The target is an ArsR family transcriptional regulator from Microbacterium.

Target sequence: MSERNGLAIADVQRALGLSSVRVGIIRAAARGPVTAQDLMTELKVSRATLAPHTEALIAAGILVQQKDPTRAGARAGFNRLVWSVNPSVLADHLTVLSQSFSDGE

Starting binder: SLAEELLELLIDFLYDIIELFEKGSNMTKKEFKKEFVKIFSKHEDKFDKLMKKMKKAFGEDDEDEAARTYFKPFEKLYNFGKKVKKKLNQ

Computed backbone of the complex, before any changes:
């Protein structure tokens, strides 16, 4: 089932989701730390749409969640988390995904 | 920085690979490999240059194991791309 490098193709497909929202999250977070509001605005999605995608990417280790050290105001305290991308984990996922196409060889 | 260069390359590559995945249900495995190699070749100059920079940066520092661990997933992707390209051309 899942033996190669600790990542199975099913786990990679789940993490990457192959959806424009999930890829857009990775793209935005790669430019620098972003908040949930930044992503909602850029991708034009609700928080409810965003949440399962960010949860999947965090569970995969592609998205790294940190508390924003620039938090300000009481409203900022409710959800001032920032997300960025771990390039090593992303590279591992890309390798497994790319290899899945050549399995039949 | 090397980390920024790596991340920019990986995101550009991811974008192309995801587009390929979206079309893949209509392709044979051989057609898919041809398209993968086109994508890899599109980015290959950047892959080659970044590999060279990383080897130079870490090749003289034996105690920088964290940097080598950070680099290894990229090296695996690079070697796989080179392997598929060679195999397709045979």
């Amino acid at each position: 089932m899942s033996e190669r490098n600790g990542l199975a193709i099913a786990d990679v497909q789940r993490a990457l989701g192959l959806s424009s929202v999930r890829v857009g999250i990775i793209r935005a977070a790669a430019r620098g730390p972003v908040t949930a509001q930044d992503l909602m605005t850029e991708l034009k999605v609700s928080r409810a749409t965003l949440a399962p995608h960010t949860e999947a990417l965090i569970a995969a280790g592609i998205l790294v969640q940190q508390k924003d050290p620039t938090r300000a105001g009481a409203r900022a305290g409710f959800n001032r988390l920032v997300w960025s991308v771990n390039p090593s984990v992303l590279a591992d996922h890309l390798t497994v995904l790319s290899q899945s196409f050549s399995d039949g060889e | 920085s090397l980390a920024e260069e790596l991340l920019e390359l990986l995101i550009d590559f991811l974008y192309d690979i995801i587009e390929l995945f979206e079309k893949g249900s209509n392709m044979t495995k051989k057609e898919f490999k041809k398209e993968f190699v086109k994508i890899f070749s599109k980015h290959e100059d950047k892959f080659d240059k970044l590999m060279k920079k990383m080897k130079k940066a870490f090749g003289e520092d034996d105690e920088d194991e964290a940097a080598r661990t950070y680099f290894k997933p990229f090296e695996k992707l690079y070697n796989f791309g080179k392997k598929v390209k060679k195999k397709l051309n045979q």

All structures and binding effects described here are computed predictions, not measurements.

The first design makes the change I11A in the binder's first helix, where Ile11 rests against the target's Ile26 and Arg27. It outperforms the starting binder in silico and becomes the template. Ala11 touches only Arg27, and the binder's Ile18 gains target Leu16, while its Tyr15 loses a hydrogen bond to Arg27. A smaller side chain may let the helix settle more comfortably.

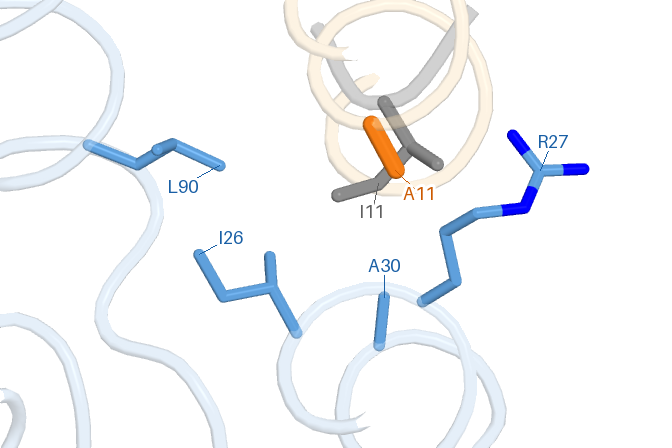
I11A beside target Ile26, Arg27, Ala30 and Leu90, with the old side chain gray, the new one orange and target residues blue. In every panel, a dashed line is a polar contact in that particular model; the text goes by what most predictions agree on, which may be fewer bonds.

L10Y alters the neighboring leucine, which sits among the target's Pro87, Leu90, Ala91 and Leu94. The calculation strongly disfavors it. Tyr10 keeps three of these partners but loses Pro87, as does the binder's Leu6, and binder Pro73 leaves target Asp92. The larger, hydroxyl-bearing ring probably fits this nonpolar patch poorly.

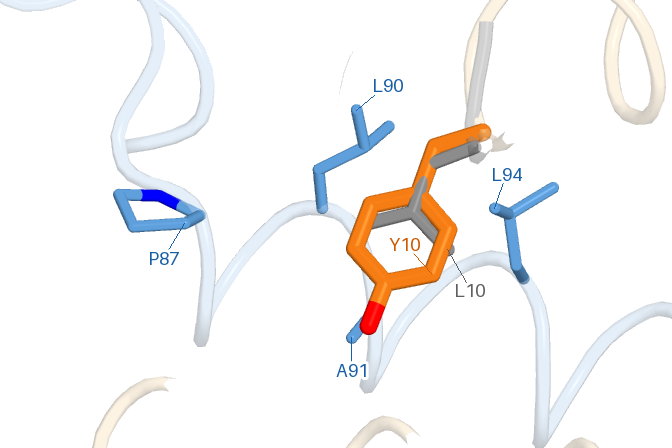
L10Y with target Pro87, Leu90, Ala91 and Leu94.

L6E/D12N/F13H changes three residues of the first helix: Leu6 touches target Pro87, Asp12 forms a salt bridge with Arg27, and Phe13 lies against Leu94. This design underperforms the template in silico. Glu6 and His13 find no steady partner, Asn12 offers Arg27 only a hydrogen bond, and binder Leu10 loses target Ala91 and Leu94. Lost nonpolar contact and the lost charge pair could both contribute.

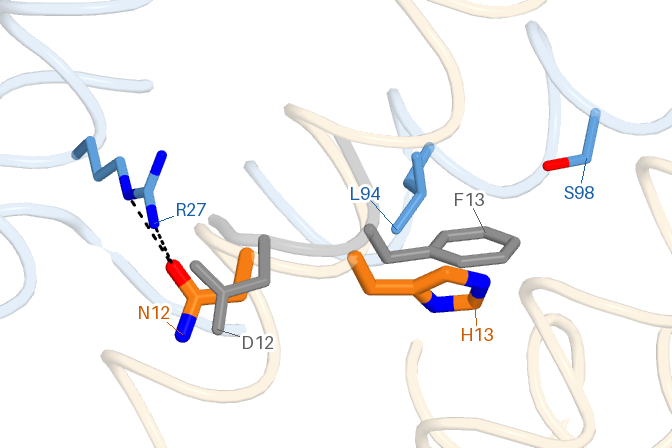
F13H and D12N with target Arg27, Leu94 and Ser98.

L7Y replaces a leucine nestled among the target's Ala30, Val85 and Pro87. It is heavily disfavored by the calculation, which cannot place the binder reliably. There are no new contacts to interpret, but tyrosine is plausibly too bulky for this site.

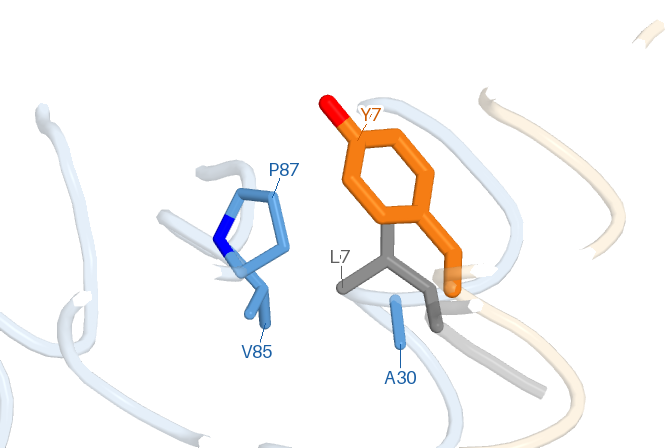
L7Y with target Ala30, Val85 and Pro87.

L10Y/L14I/F36S combines tyrosine at position 10 with changes to Leu14, which contacts target Leu16, Ile26 and Leu94, and to second-helix Phe36, which contacts Ser98. The design badly underperforms in silico, and its binding mode is uncertain. Since L10Y alone is very costly, we learn little about the other two changes.

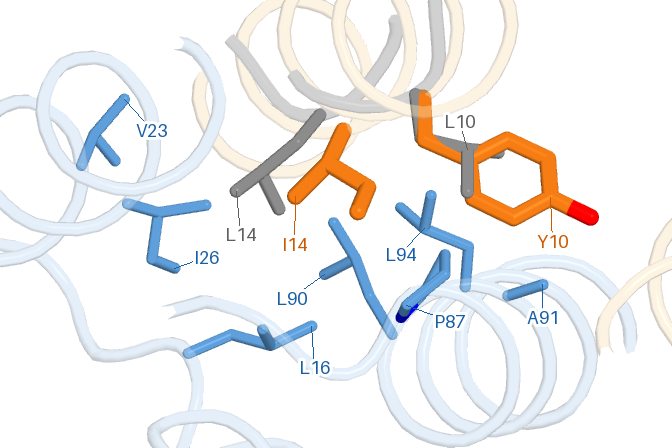
L14I and L10Y laid onto the earlier design's pose, with target Leu16, Val23, Ile26, Pro87, Leu90, Ala91 and Leu94.

In F13L/I18V/P73A, the outgoing Phe13 touches target Leu94, Ile18 touches Leu16, and Pro73, in the third helix, touches Ser88 and Asp92. The calculation strongly disfavors the combination and gives no dependable complex. Shrinking three contact residues may remove too much surface, though none can be singled out.

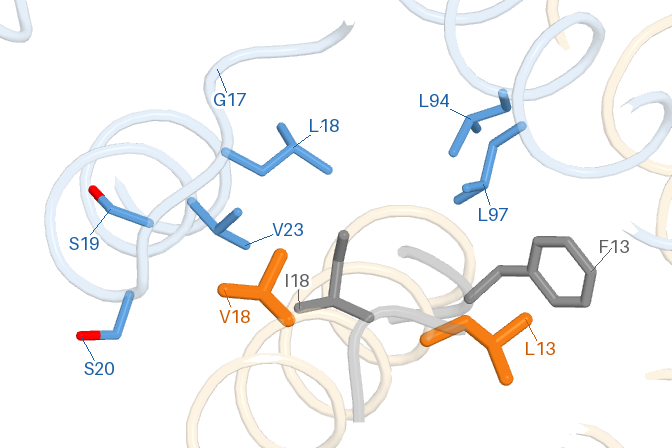
I18V and F13L near target Leu18, Val23, Leu94 and Leu97.

I17M exchanges a first-helix isoleucine that leans on target Leu97. In silico, the design is level with the template, which stays. Met17 keeps Leu97 and also reaches Ser98, suggesting that either nonpolar side chain serves here.

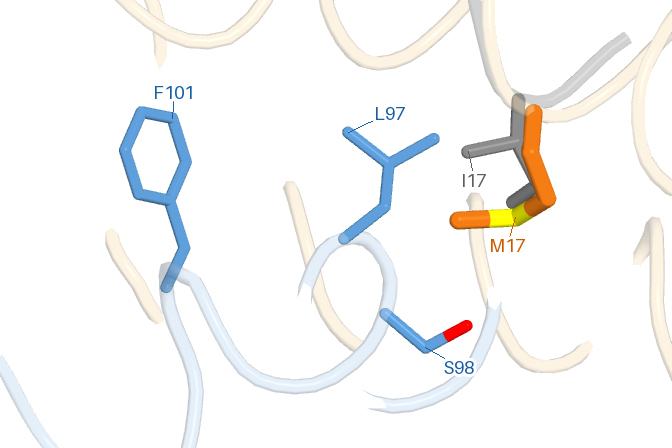
I17M with target Leu97, Ser98 and Phe101.

F32K puts lysine in place of a second-helix phenylalanine lying against the target's Phe101. It is strongly favored by the calculation and becomes the template. Lys32 still touches Phe101, which now also meets the binder's Ile17 and Leu20, while binder Phe21 gains target Ile9. Lysine's slender, flexible chain may leave room for the target's ring to settle against the first helix.

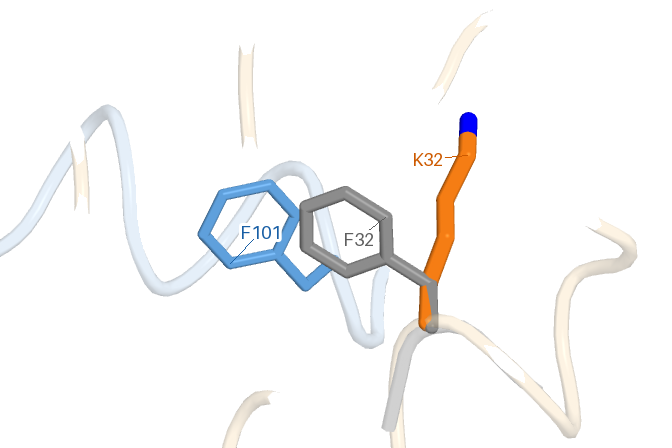
F32K with target Phe101.

Next door, K33R changes a lysine in contact with target Ser102. The calculation shows no real preference, so the template is kept. Arg33 only grazes Phe101 and Ser102, and binder Leu14 and Phe21 lose target Val23 and Ile9, respectively. The two long, positive side chains appear interchangeable.

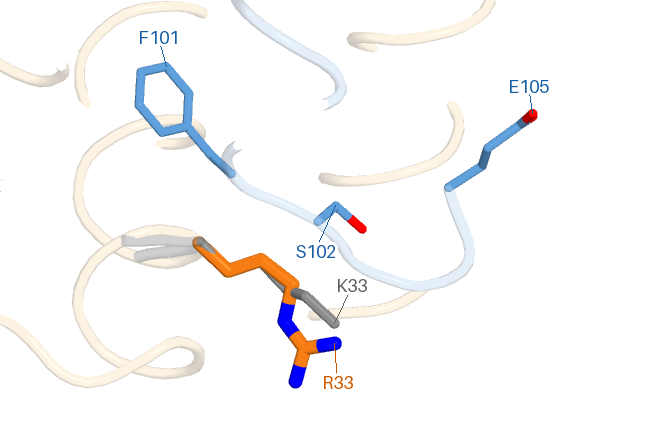
K33R with target Phe101, Ser102 and Glu105.

E4R/E8Q/E22N removes three glutamates from the first helix: Glu4 brushes target Arg31, Glu8 has no steady partner, and Glu22 brushes Ser19. The design outperforms the template in silico and replaces it. Arg4 lightly touches Ala30 and Arg31, Gln8 just reaches Arg31, and Asn22 rests on target Leu18. A neutral residue may suit that leucine better, but the changes are not separated, and these modest contacts do not clearly explain the gain.

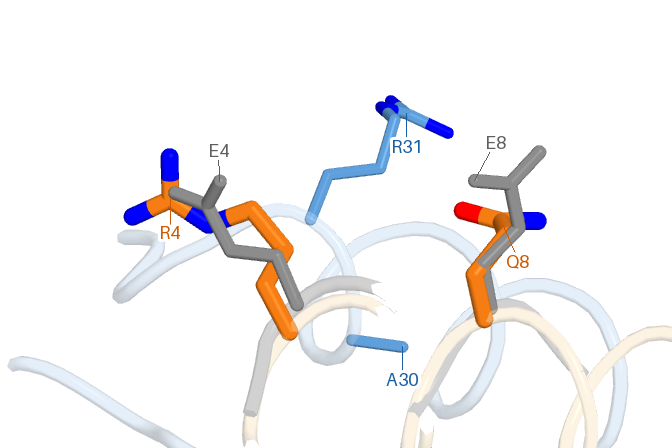
E4R and E8Q with target Ala30 and Arg31.

K33R returns on this template, where Lys33 only skims target Phe101. Again the outcome is essentially unchanged, and lysine stays. Arg33 now forms a salt bridge with target Asp103, but a charge pair at the interface's edge probably gains little over contact with water.

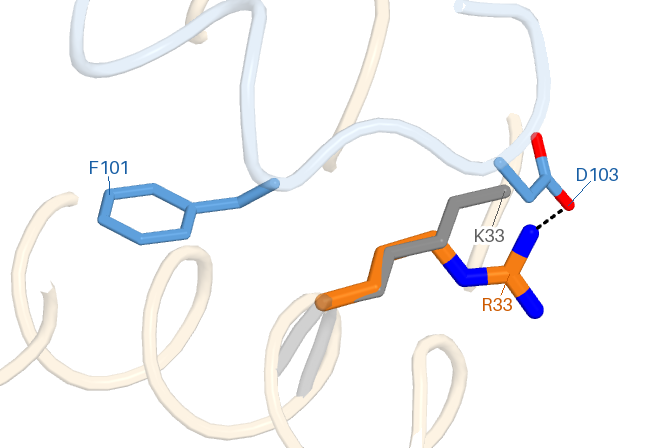
K33R with target Phe101 and Asp103.

L6W/F36N/P73L touches all three helices: Leu6 grazes target Pro87, Phe36 lies on Ser98 and Phe101, and Pro73 meets Ser88. It underperforms by a wide margin in silico, with no trustworthy placement of the binder. Added bulk at 6 or 73, or the lost ring at 36, could each be responsible.

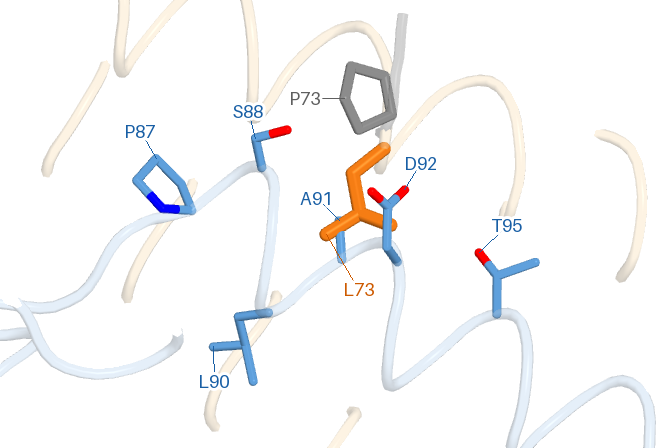
P73L laid onto the earlier design's pose, with target Pro87, Ser88, Leu90, Ala91, Asp92 and Thr95.

L77T changes a third-helix leucine that covers target Leu94 and Thr95. The calculation disfavors it sharply. Thr77 hydrogen-bonds to Thr95 but no longer reaches Leu94. The new bond apparently cannot repay the lost nonpolar contact, and threonine is also a poorer helix former.

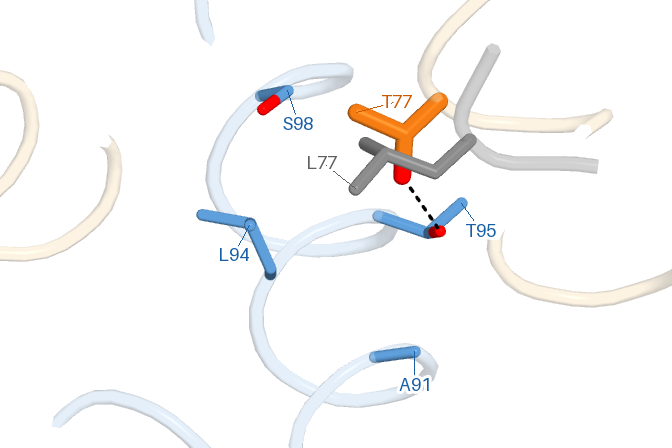
L77T with target Ala91, Leu94, Thr95 and Ser98.

One turn along, F80T replaces a ring lying over target Ser98 and Gln99. The design ties with the template in silico and is not adopted. Thr80 keeps both contacts, so this polar surface seems not to need an aromatic partner.

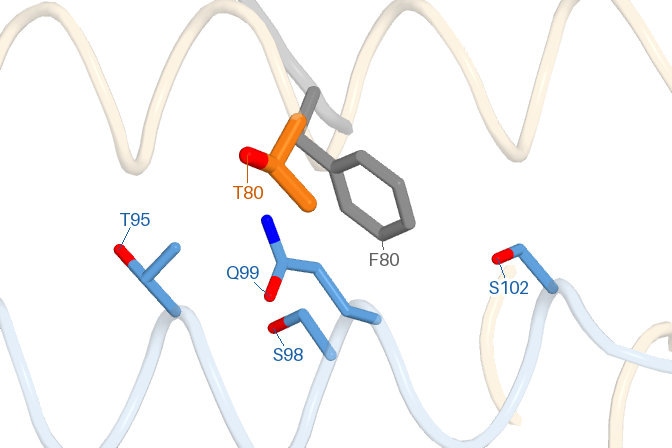
F80T with target Thr95, Ser98, Gln99 and Ser102.

K76R alters a third-helix lysine resting on target Thr95. The calculation is indifferent, and the template stands. Arg76 trades that contact for a salt bridge with Asp92, perhaps an even exchange.

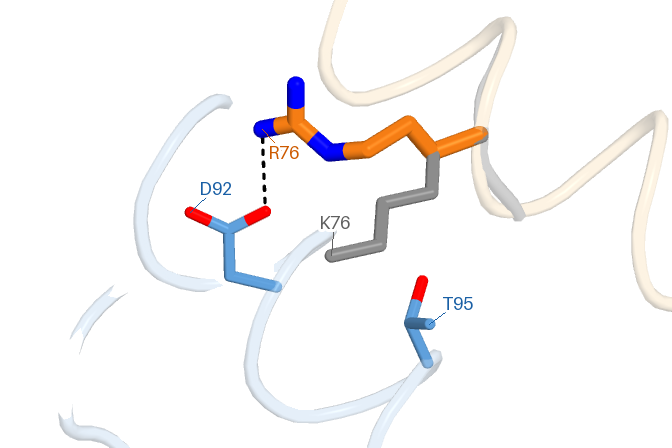
K76R with target Asp92 and Thr95.

K29Q changes a second-helix lysine that just reaches target Phe101. It performs much like the template in silico and is not carried forward. Gln29 hydrogen-bonds to the backbone of Ser100 and Phe101 and touches Asp103, but these peripheral bonds may merely replace ones to water.

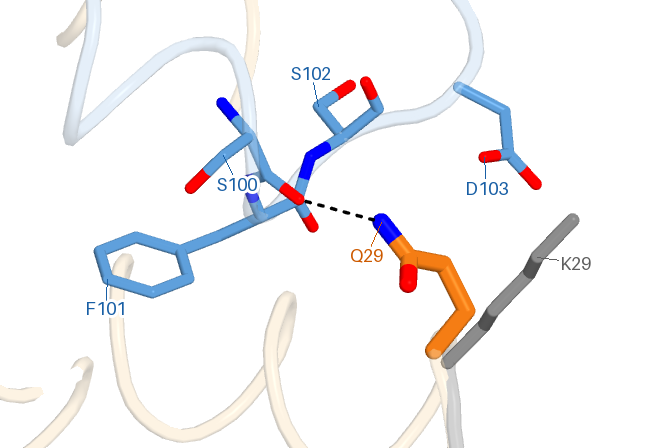
K29Q with target Ser100, Phe101, Ser102 and Asp103.

L6A/L20A/F21M trims the first helix, where Leu6 skims target Pro87, Leu20 touches Phe101, and Phe21 contacts Ile9, Gln13, Leu97 and Phe101. The calculation neither favors nor disfavors it, leaving the template in place. Ala6 has no steady partner, Ala20 retains Phe101, and Met21 meets Leu18, Leu97 and Phe101. Gains and losses elsewhere may balance, as binder Glu35 picks up target Phe101 while Ile17 releases it.

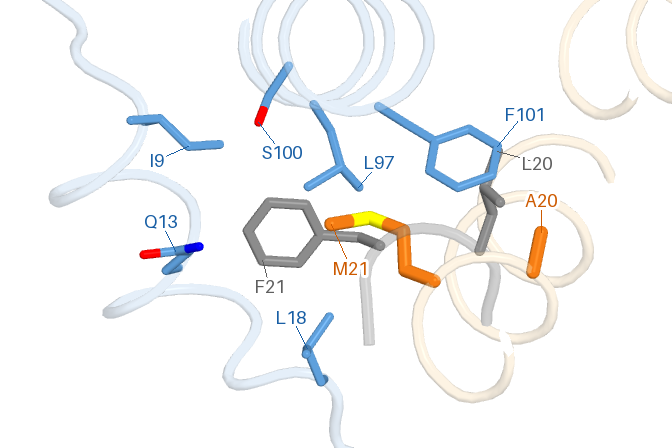
F21M and L20A with target Ile9, Gln13, Leu18, Leu97, Ser100 and Phe101.

The best design overall carries E4R/E8Q/I11A/E22N/F32K. It far outperforms the starting binder in silico, and its interface is predicted with confidence.

Final binder: SLARELLQLLADFLYDIIELFNKGSNMTKKEKKKEFVKIFSKHEDKFDKLMKKMKKAFGEDDEDEAARTYFKPFEKLYNFGKKVKKKLNQ

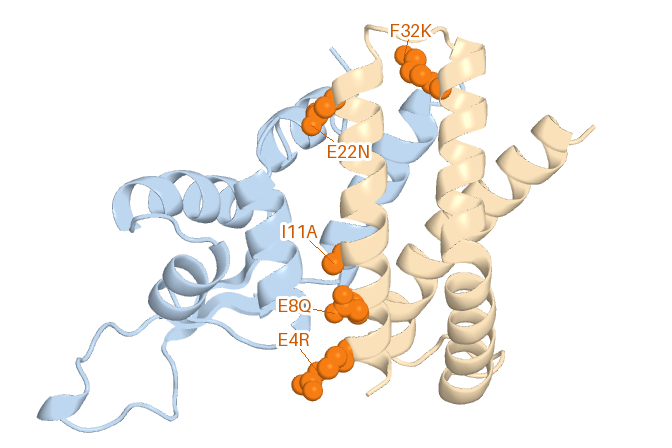
The final complex, with the target pale blue, the binder pale orange and side chains that differ from the start as orange spheres.

For this target, the predictions favor a nonpolar face on the binder's first helix, backed by the third. Leucine is preferred at binder position 7, against target Ala30, Val85 and Pro87, and at 10, against Leu90, Ala91 and Leu94; tyrosine is to be avoided at both. Position 77 wants leucine over target Leu94 rather than a short polar residue. Binder Phe13, Leu14, Ile18 and Phe36 extend the nonpolar face and Asp12 pairs with target Arg27, though these are only changed in combinations.

Less bulk is favored in two places: alanine at binder position 11, beside target Arg27, and lysine rather than phenylalanine at 32, beside Phe101. Binder residues 17, 20 and 21 surround that target ring and tolerate some nonpolar substitution. Arg4, Gln8 and Asn22 are favored over glutamates as a group. Position 80 accepts threonine, and extra salt bridges or hydrogen bonds from positions 29, 33 and 76 bring no predicted gain in binding.